The binder covers a patch of the target made up of a short helix, the loop after it and the edge of a β-strand, with the end of the chain nearby. The patch mixes aromatic side chains with polar and positively charged ones. The target is an FPG-type domain-containing protein from Nitrospira sp., and the binder is an 80-residue minibinder.

Target sequence: MKALVSQFHAIDITQLNRGGWLHPSTTYDWVWRTSKGAHVVTVTIAVRESALELSFPMESTRVLQRVSLAYSAGPHGGKRPWFTCPQCQRRVGVLYHIPSRPFFCRRCYSLAYPSQYHPRDRSYGRQHRMI

Starting binder: QDYERDRAIVFAASGDDLDVAAAGRAFHRVKRRLERRGYDVEPRAIEIIEEPDPDSPDPDALRRAFRITFRVRPRPARAQ

Folding the sequences together gives this model.
């Protein structure tokens, strides 16, 4: 399942940290749009001391997904953050989101994808031939 | 309240890379400058946008950029 590589619904914790987007007690929206500019989804990100809370609509309800953060020692005395994948509990640097589905790591999306949801694949049903 | 100033910066990708860390550094530079002038600055949104690429010879070429929206309001004049 390499469709996730062709999607840019990804949150990279190293890039968020380097950009100053992981300051505790901040809340902001991550807004995703089509190339035409039409709104697809807004994910509200609330940064907690040891977690991110991701809030987004899914079908006819609002979902709150808590993602624990873990830290390892950085080479310069700082701390390197990691997501703890909500599904498999592995430390990962990137979580992936497809509209109508939760944020999971790359491994979980290749294991859990086939039969548990019928995403609106027709809405995004182009084959991802990003060769 | 009188803080109805939402402002934005746009940070265009260089080449094919979206660099959220560089976009964040650019935002923090603006934020720090405003804070020195007596404002509070709060991030509101980050989004990826597509726009025509003025550096491409292809007029249909698009480039991706970050648009960072933030709120600017005067800081309360607290002496203590």
């Amino acid at each position: 399942m390499k469709a996730l590589v062709s999607q840019f619904h990804a949150i990279d914790i190293t890039q968020l940290n380097r950009g100053g987007w992981l300051h505790p007690s901040t809340t902001y929206d991550w807004v995703w749009r089509t190339s035409k500019g039409a709104h697809v989804v807004t994910v509200t990100i609330a940064v907690r001391e040891s977690a991110l809370e991701l809030s987004f609509p899914m079908e006819s309800t609002r979902v709150l997904q808590r993602v624990s953060l873990a830290y390892s020692a950085g080479p310069h005395g700082g701390k390197r953050p990691w997501f703890t994948c909500p599904q498999c509990q592995r430390r990962v640097g990137v979580l992936y989101h497809i509209p109508s589905r939760p944020f999971f790591c790359r491994r979980c999306y290749s294991l859990a994808y086939p039969s548990q949801y019928h995403p609106r694949d027709r809405s995004y049903g182009r084959q991802h031939r990003m060769i | 309240q009188d803080y109805e100033r939402d402002r934005a910066i746009v940070f265009a990708a260089s080449g094919d890379d979206l660099d959220v860390a560089a976009a964040g550094r650019a935002f923090h530079r603006v934020k720090r400058r405003l804070e020195r002038r007596g404002y509070d600055v709060e991030p509101r949104a980050i989004e990826i946008i597509e726009e025509p690429d003025p550096d491409s010879p292809d007029p249909d070429a698009l480039r991706r950029a970050f648009r960072i929206t933030f709120r600017v309001r005067p800081r309360p004049a607290r002496a203590q």

All structures and binding outcomes here come from computational prediction, not experiment. Each round makes a substitution in the current lead, initially the starting binder, and only improvements are carried forward.

## Round 1: I46V

Problem: What happens when I46V shortens a side chain on the binder's second strand?

Solution: The result is a better predicted binder and becomes the current lead. Valine gives up target Tyr28 but still rests against Trp21 and Trp30, keeping the backbone hydrogen bonds to Asp29 and Val31. The binder resettles, bringing its Asp19 against target Gln15. The smaller side chain may fit the tryptophans more comfortably.

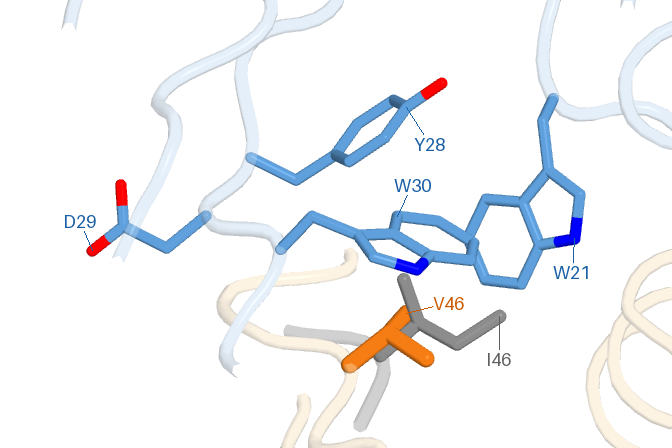
I46V near target Trp21, Tyr28, Asp29 and Trp30, with the old side chain gray, the new one orange and target residues blue. In every panel, a dashed line is a polar contact in that particular model; some don't hold up in repeat predictions, and the text doesn't count them.

## Round 2: R67Q

Problem: How does R67Q, removing a positive charge from the third strand, affect binding?

Solution: Predicted binding weakens. Binder Arg67 sits near target Arg33, so glutamine should relieve repulsion, but it finds no lasting partner. The binder moves, and its His28 loses a hydrogen bond to the backbone of target Gly19, which may outweigh any relief.

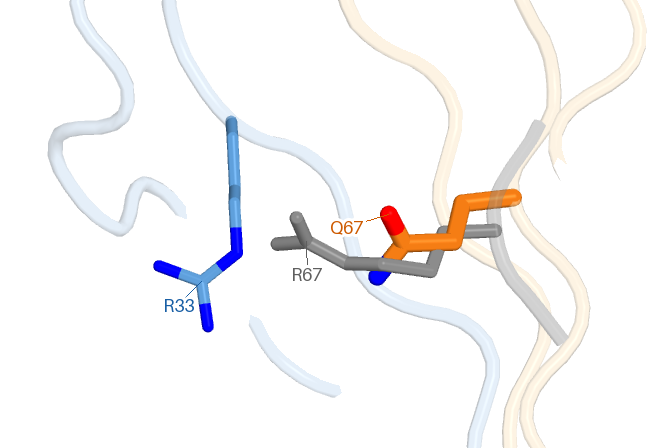
R67Q beside target Arg33.

## Round 3: I49W

Problem: What does a large aromatic ring on the second strand, I49W, do?

Solution: This design is predicted to bind more tightly and takes over as the current lead. Isoleucine only grazes target Arg33 and Thr34, whereas tryptophan lies against Arg33, plausibly because a broad ring suits arginine's flat, charged end. Binder Asp19 also gains a hydrogen bond to target Gln15.

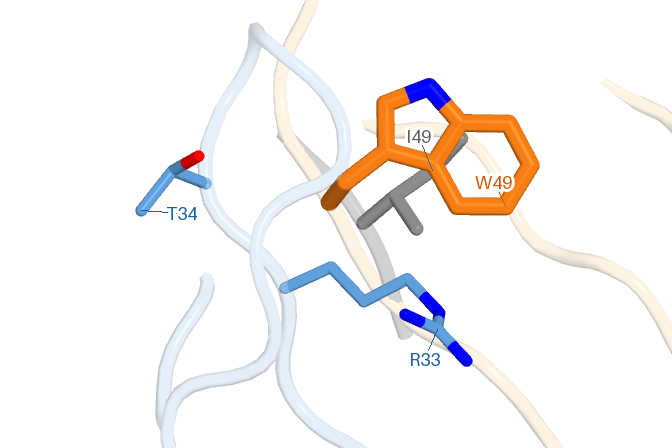
I49W with target Arg33 and Thr34.

## Round 4: V20P

Problem: What follows from V20P, near the start of the binder's first helix?

Solution: Predicted binding is about the same, so valine stays. Proline retains contact with target Gln15 and Trp30 and the backbone hydrogen bond to Trp21. Lacking an amide hydrogen, it loses the one to Gln15, at no evident cost here.

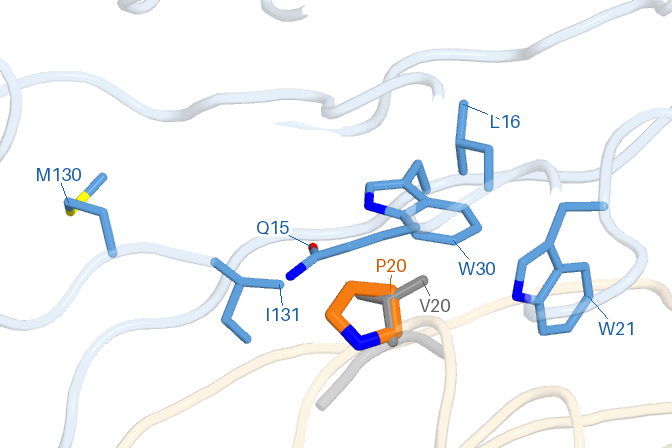
V20P among target Gln15, Leu16, Trp21 and Trp30.

## Round 5: A21M

Problem: What is the effect of a longer side chain next door, A21M?

Solution: It makes a poorer predicted binder. Methionine still touches target Arg18 and reaches Gly19, but alanine's backbone hydrogen bond to Gln15 disappears. The extra contact apparently does not repay that loss.

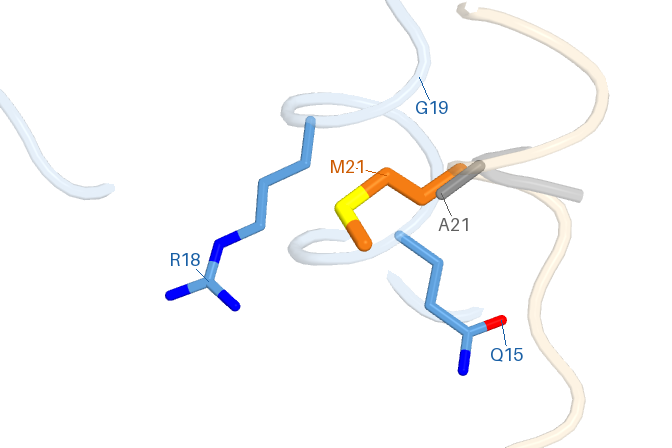
A21M near target Gln15, Arg18 and Gly19.

## Round 6: E50D

Problem: Does shortening an acidic side chain on the second strand, E50D, matter?

Solution: Predicted binding hardly changes, and glutamate is retained. Aspartate loses the hydrogen bond and packing with target His128 and merely brushes Ser35, suggesting that the His128 contact is dispensable.

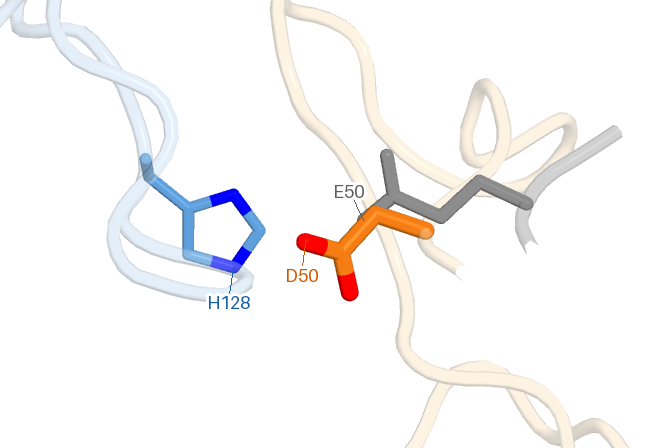
E50D beside target His128.

## Round 7: V46I

Problem: With Trp49 now in the binder, what does the reversal V46I do?

Solution: The design is predicted to bind far more weakly. Isoleucine makes the same contacts as valine, but binder Asp19 and Val20 lose hydrogen bonds to target Gln15. As in round 1, the extra carbon seems to affect how the binder's helix meets the target.

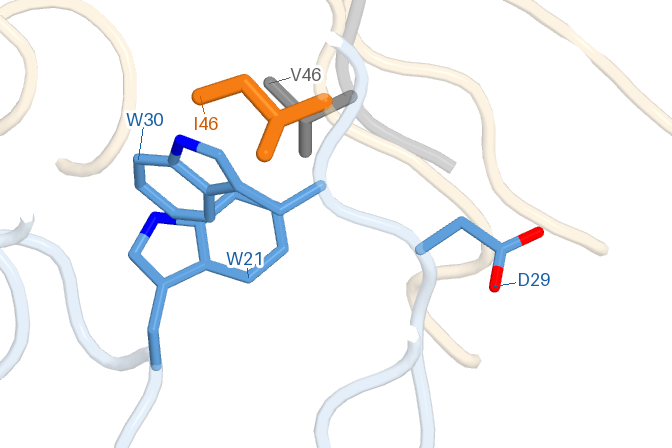
V46I with target Trp21, Asp29 and Trp30.

## Round 8: I48Q

Problem: How does I48Q, a switch from nonpolar to polar on the second strand, fare?

Solution: It gives a far better predicted binder, now the current lead. Glutamine preserves the packing against target Trp30 and Trp32 and the backbone pairing with Val31 and Arg33. It gives up Ile131 but adds a hydrogen bond to Trp30, a likely source of the gain. Binder Leu18 also replaces Asp19 against target Gln15.

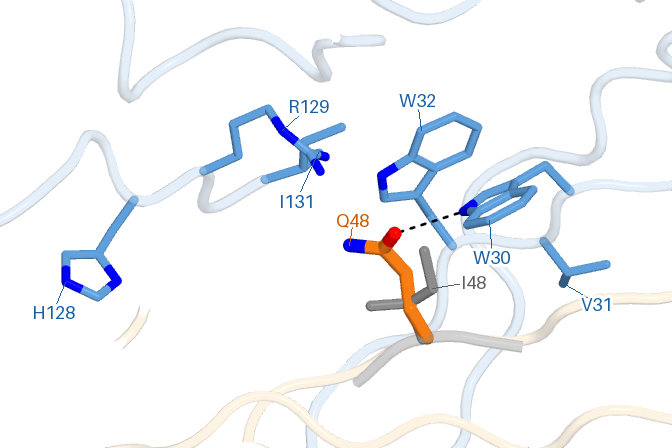
I48Q near target Trp30, Val31, Trp32 and Ile131.

## Round 9: E50I

Problem: What if E50I puts a nonpolar residue at binder position 50?

Solution: Predicted binding falls sharply. Glutamate in this lead only skims target Ser35 and His128, and isoleucine does no more with Thr34 and Ser35, yet the binder repositions and its helix loses contacts. Since aspartate was tolerated earlier, charge or polarity may matter more than a particular partner.

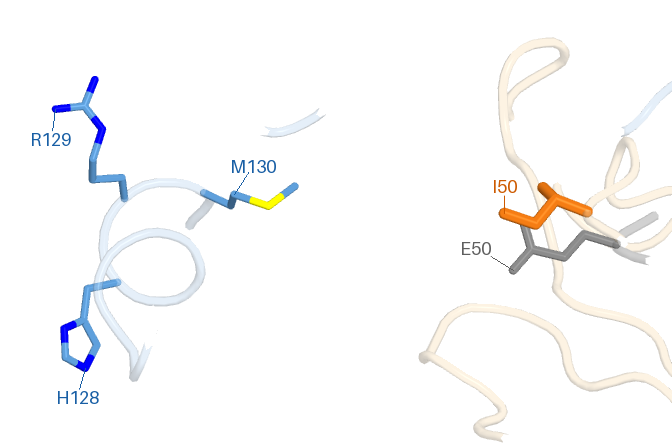
E50I near target His128, Arg129 and Met130.

## Round 10: V10P

Problem: What does V10P do in the binder's first strand?

Solution: The variant is predicted to bind more weakly. Neither residue holds a contact with the target, but binder Leu18 and Ala21 stop packing against target Gln15. Proline suits strands poorly and may disturb the fold that positions them.

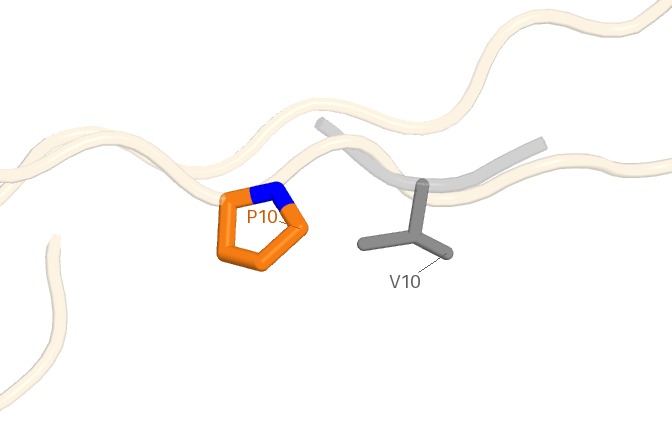
V10P, with the old binder superimposed on the new pose and no target residue near enough to draw.

## Round 11: E47L

Problem: What comes of replacing an acid with leucine on the second strand, E47L?

Solution: A far poorer predicted binder results. Leucine still touches target Val31 but cannot form glutamate's salt bridge with Arg33. The binder moves, and its Arg44 loses backbone pairing with target Asp29, suggesting that the salt bridge helps align the strands.

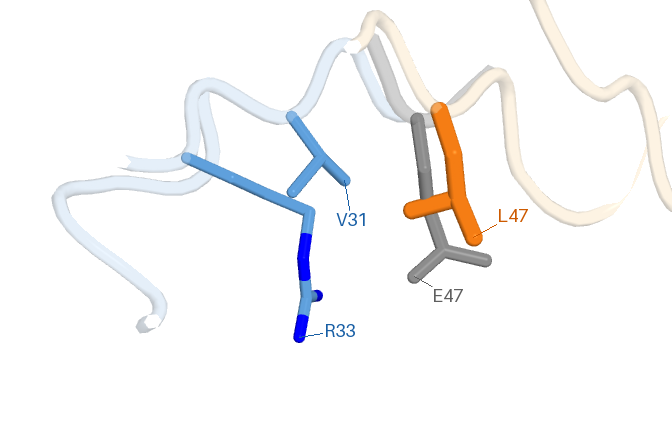
E47L with target Val31 and Arg33.

## Round 12: V20P

Problem: How does V20P fare now that the binder carries Gln48?

Solution: This time it is predicted to bind more weakly. Proline again forfeits the backbone hydrogen bond to target Gln15, although it gains contact with Ile131. Binder Leu18 also leaves Gln15. A substitution's cost can evidently depend on the rest of the design.

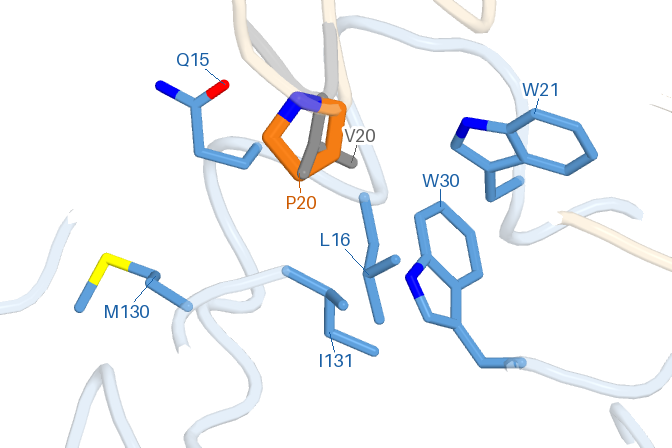
V20P among target Gln15, Trp21, Trp30 and Ile131.

## Round 13: Q48Y

Problem: What happens when Q48Y offers an aromatic ring at binder position 48?

Solution: The design is a poorer predicted binder. Backbone pairing survives, but tyrosine touches target Ile131 in place of Trp30 and Trp32, and the hydrogen bond to Trp30 goes. That supports the idea that glutamine works by combining packing with a polar bond.

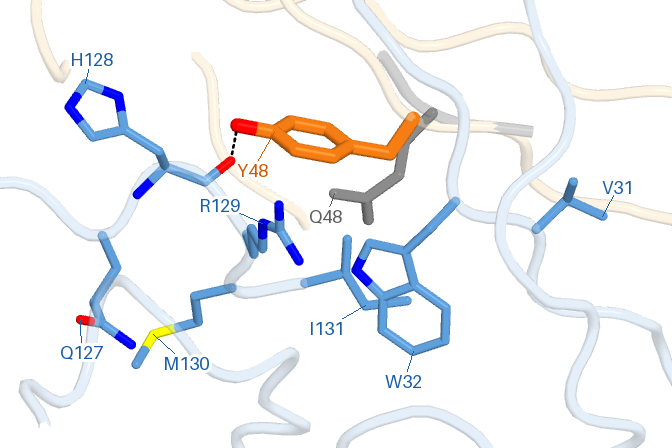
Q48Y near target Val31, Trp32 and Ile131.

## Round 14: F27E

Problem: How does F27E, exchanging a ring for an acid in the first helix, affect binding?

Solution: Predicted binding is much weaker. Phenylalanine rests against target Trp21; glutamate touches it too, hydrogen-bonds to it and reaches Gly19. However, the binder reorients, and its Val20 loses backbone bonds to target Gln15 and Trp21. This spot probably prefers a nonpolar ring.

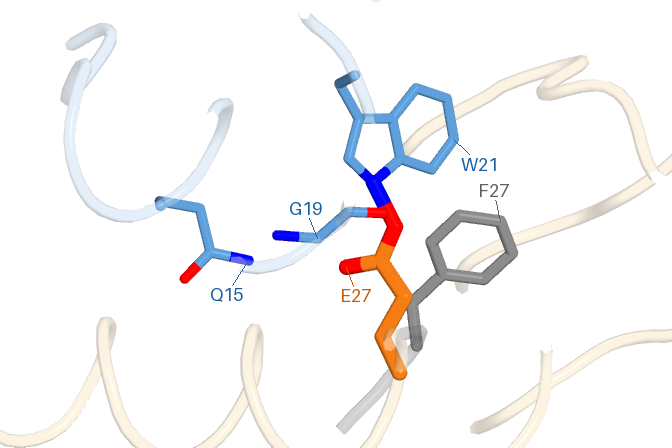
F27E near target Gln15, Gly19 and Trp21, with the old binder superimposed on the new pose.

## Round 15: A21S

Problem: What does adding just a hydroxyl to the first helix, A21S, do?

Solution: It yields a poorer predicted binder. Serine keeps alanine's packing with target Gln15 and Arg18 but, like methionine, loses the backbone hydrogen bond to Gln15. Binder Val20 loses its backbone bonds too. Alanine may best preserve the local helix geometry.

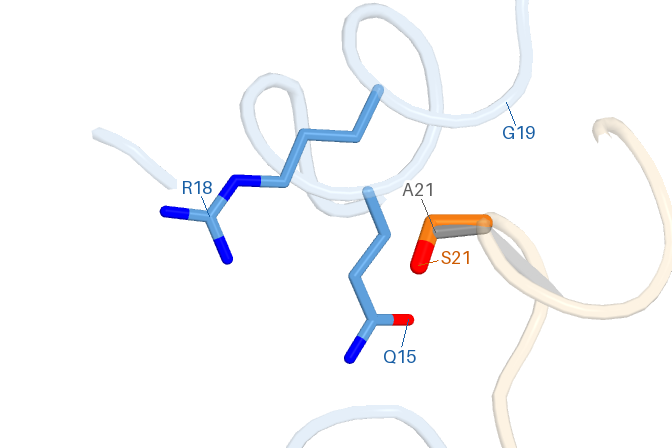
A21S beside target Gln15, Arg18 and Gly19.

## Round 16: F66K

Problem: What is the effect of F66K on the third strand?

Solution: The variant is predicted to bind far more weakly. Phenylalanine has only glancing contact with target Trp30, and lysine has no stable contact. The binder shifts and its hold on target Gln15 loosens, so the ring may chiefly support the binder's own fold.

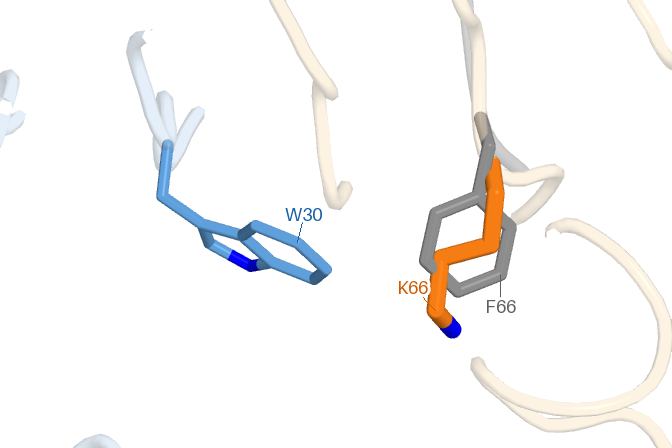
F66K near target Trp30.

## Round 17: R25M

Problem: What follows when R25M removes a charge from the first helix?

Solution: Predicted binding declines. Both residues only brush target Arg18 and Gly19, so their own contacts do not explain it. Elsewhere, binder Phe27 loses touch with target Trp21.

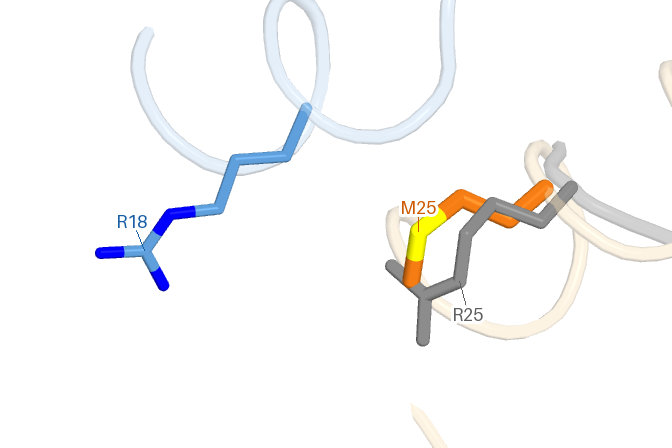
R25M beside target Arg18.

## Round 18: I68F

Problem: How does a bulkier nonpolar residue on the third strand, I68F, fare?

Solution: It is a much poorer predicted binder. Both side chains meet target Trp21, but with phenylalanine the binder is displaced, and its Val20 and Ala21 lose backbone bonds to target Trp21 and Gln15, respectively. The ring may crowd the site.

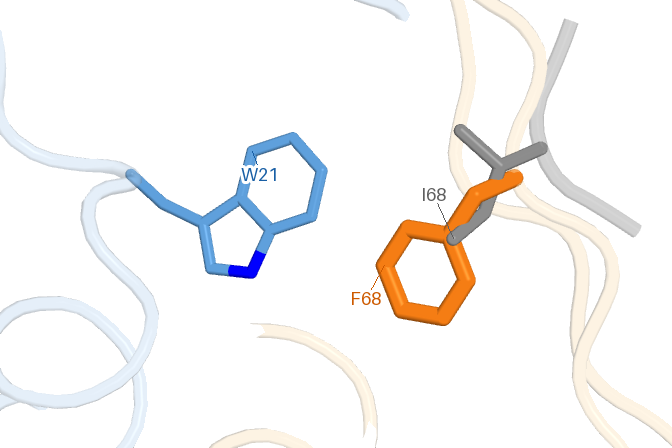
I68F against target Trp21.

## Round 19: V20L

Problem: What does lengthening binder Val20 with V20L do?

Solution: The design is predicted to bind far more weakly. Leucine still lies against target Gln15 and Trp30, but the binder moves and the backbone hydrogen bonds to Gln15 and Trp21 are lost. Proline keeps the Trp21 bond and costs less, suggesting that compactness matters.

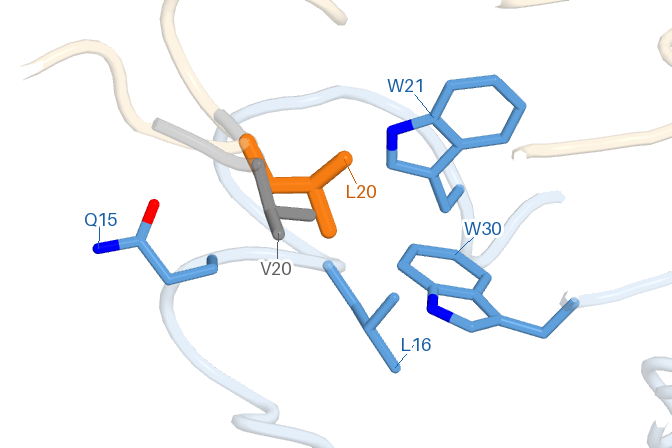
V20L among target Gln15, Leu16, Trp21 and Trp30.

## What the predictions favor

The best design overall is the round 8 lead, I46V+I48Q+I49W. It is a far better predicted binder than the start, with a confidently modelled interface.

Final binder: QDYERDRAIVFAASGDDLDVAAAGRAFHRVKRRLERRGYDVEPRAVEQWEEPDPDSPDPDALRRAFRITFRVRPRPARAQ

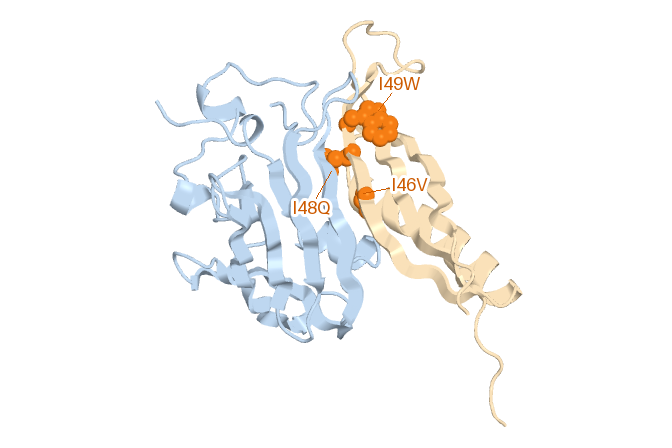
The final complex, with the target pale blue, the binder pale orange and side chains that differ from the start as orange spheres.

The predictions favor a binder strand whose backbone pairs with target Asp29, Val31 and Arg33. Along it, position 46 prefers a small valine against the target's tryptophans, and position 48 a glutamine that both packs and hydrogen-bonds with Trp30. Target Arg33 is best met by an acid at binder position 47 and a tryptophan at 49, while position 50 does best staying acidic.

In the binder's helix, compact Val20 and Ala21 allow backbone bonds to target Gln15, and His28 bonds to the backbone of target Gly19 and Gly20. Target Trp21 favors nonpolar neighbors of the right size, namely binder Phe27 and Ile68.

The models argue against extra bulk at binder positions 20, 21, 46 and 68, an acid at 27, and proline at 10. They also caution against treating residues with little direct contact as expendable: replacing binder Arg25, Phe66 or Arg67 weakens predicted binding.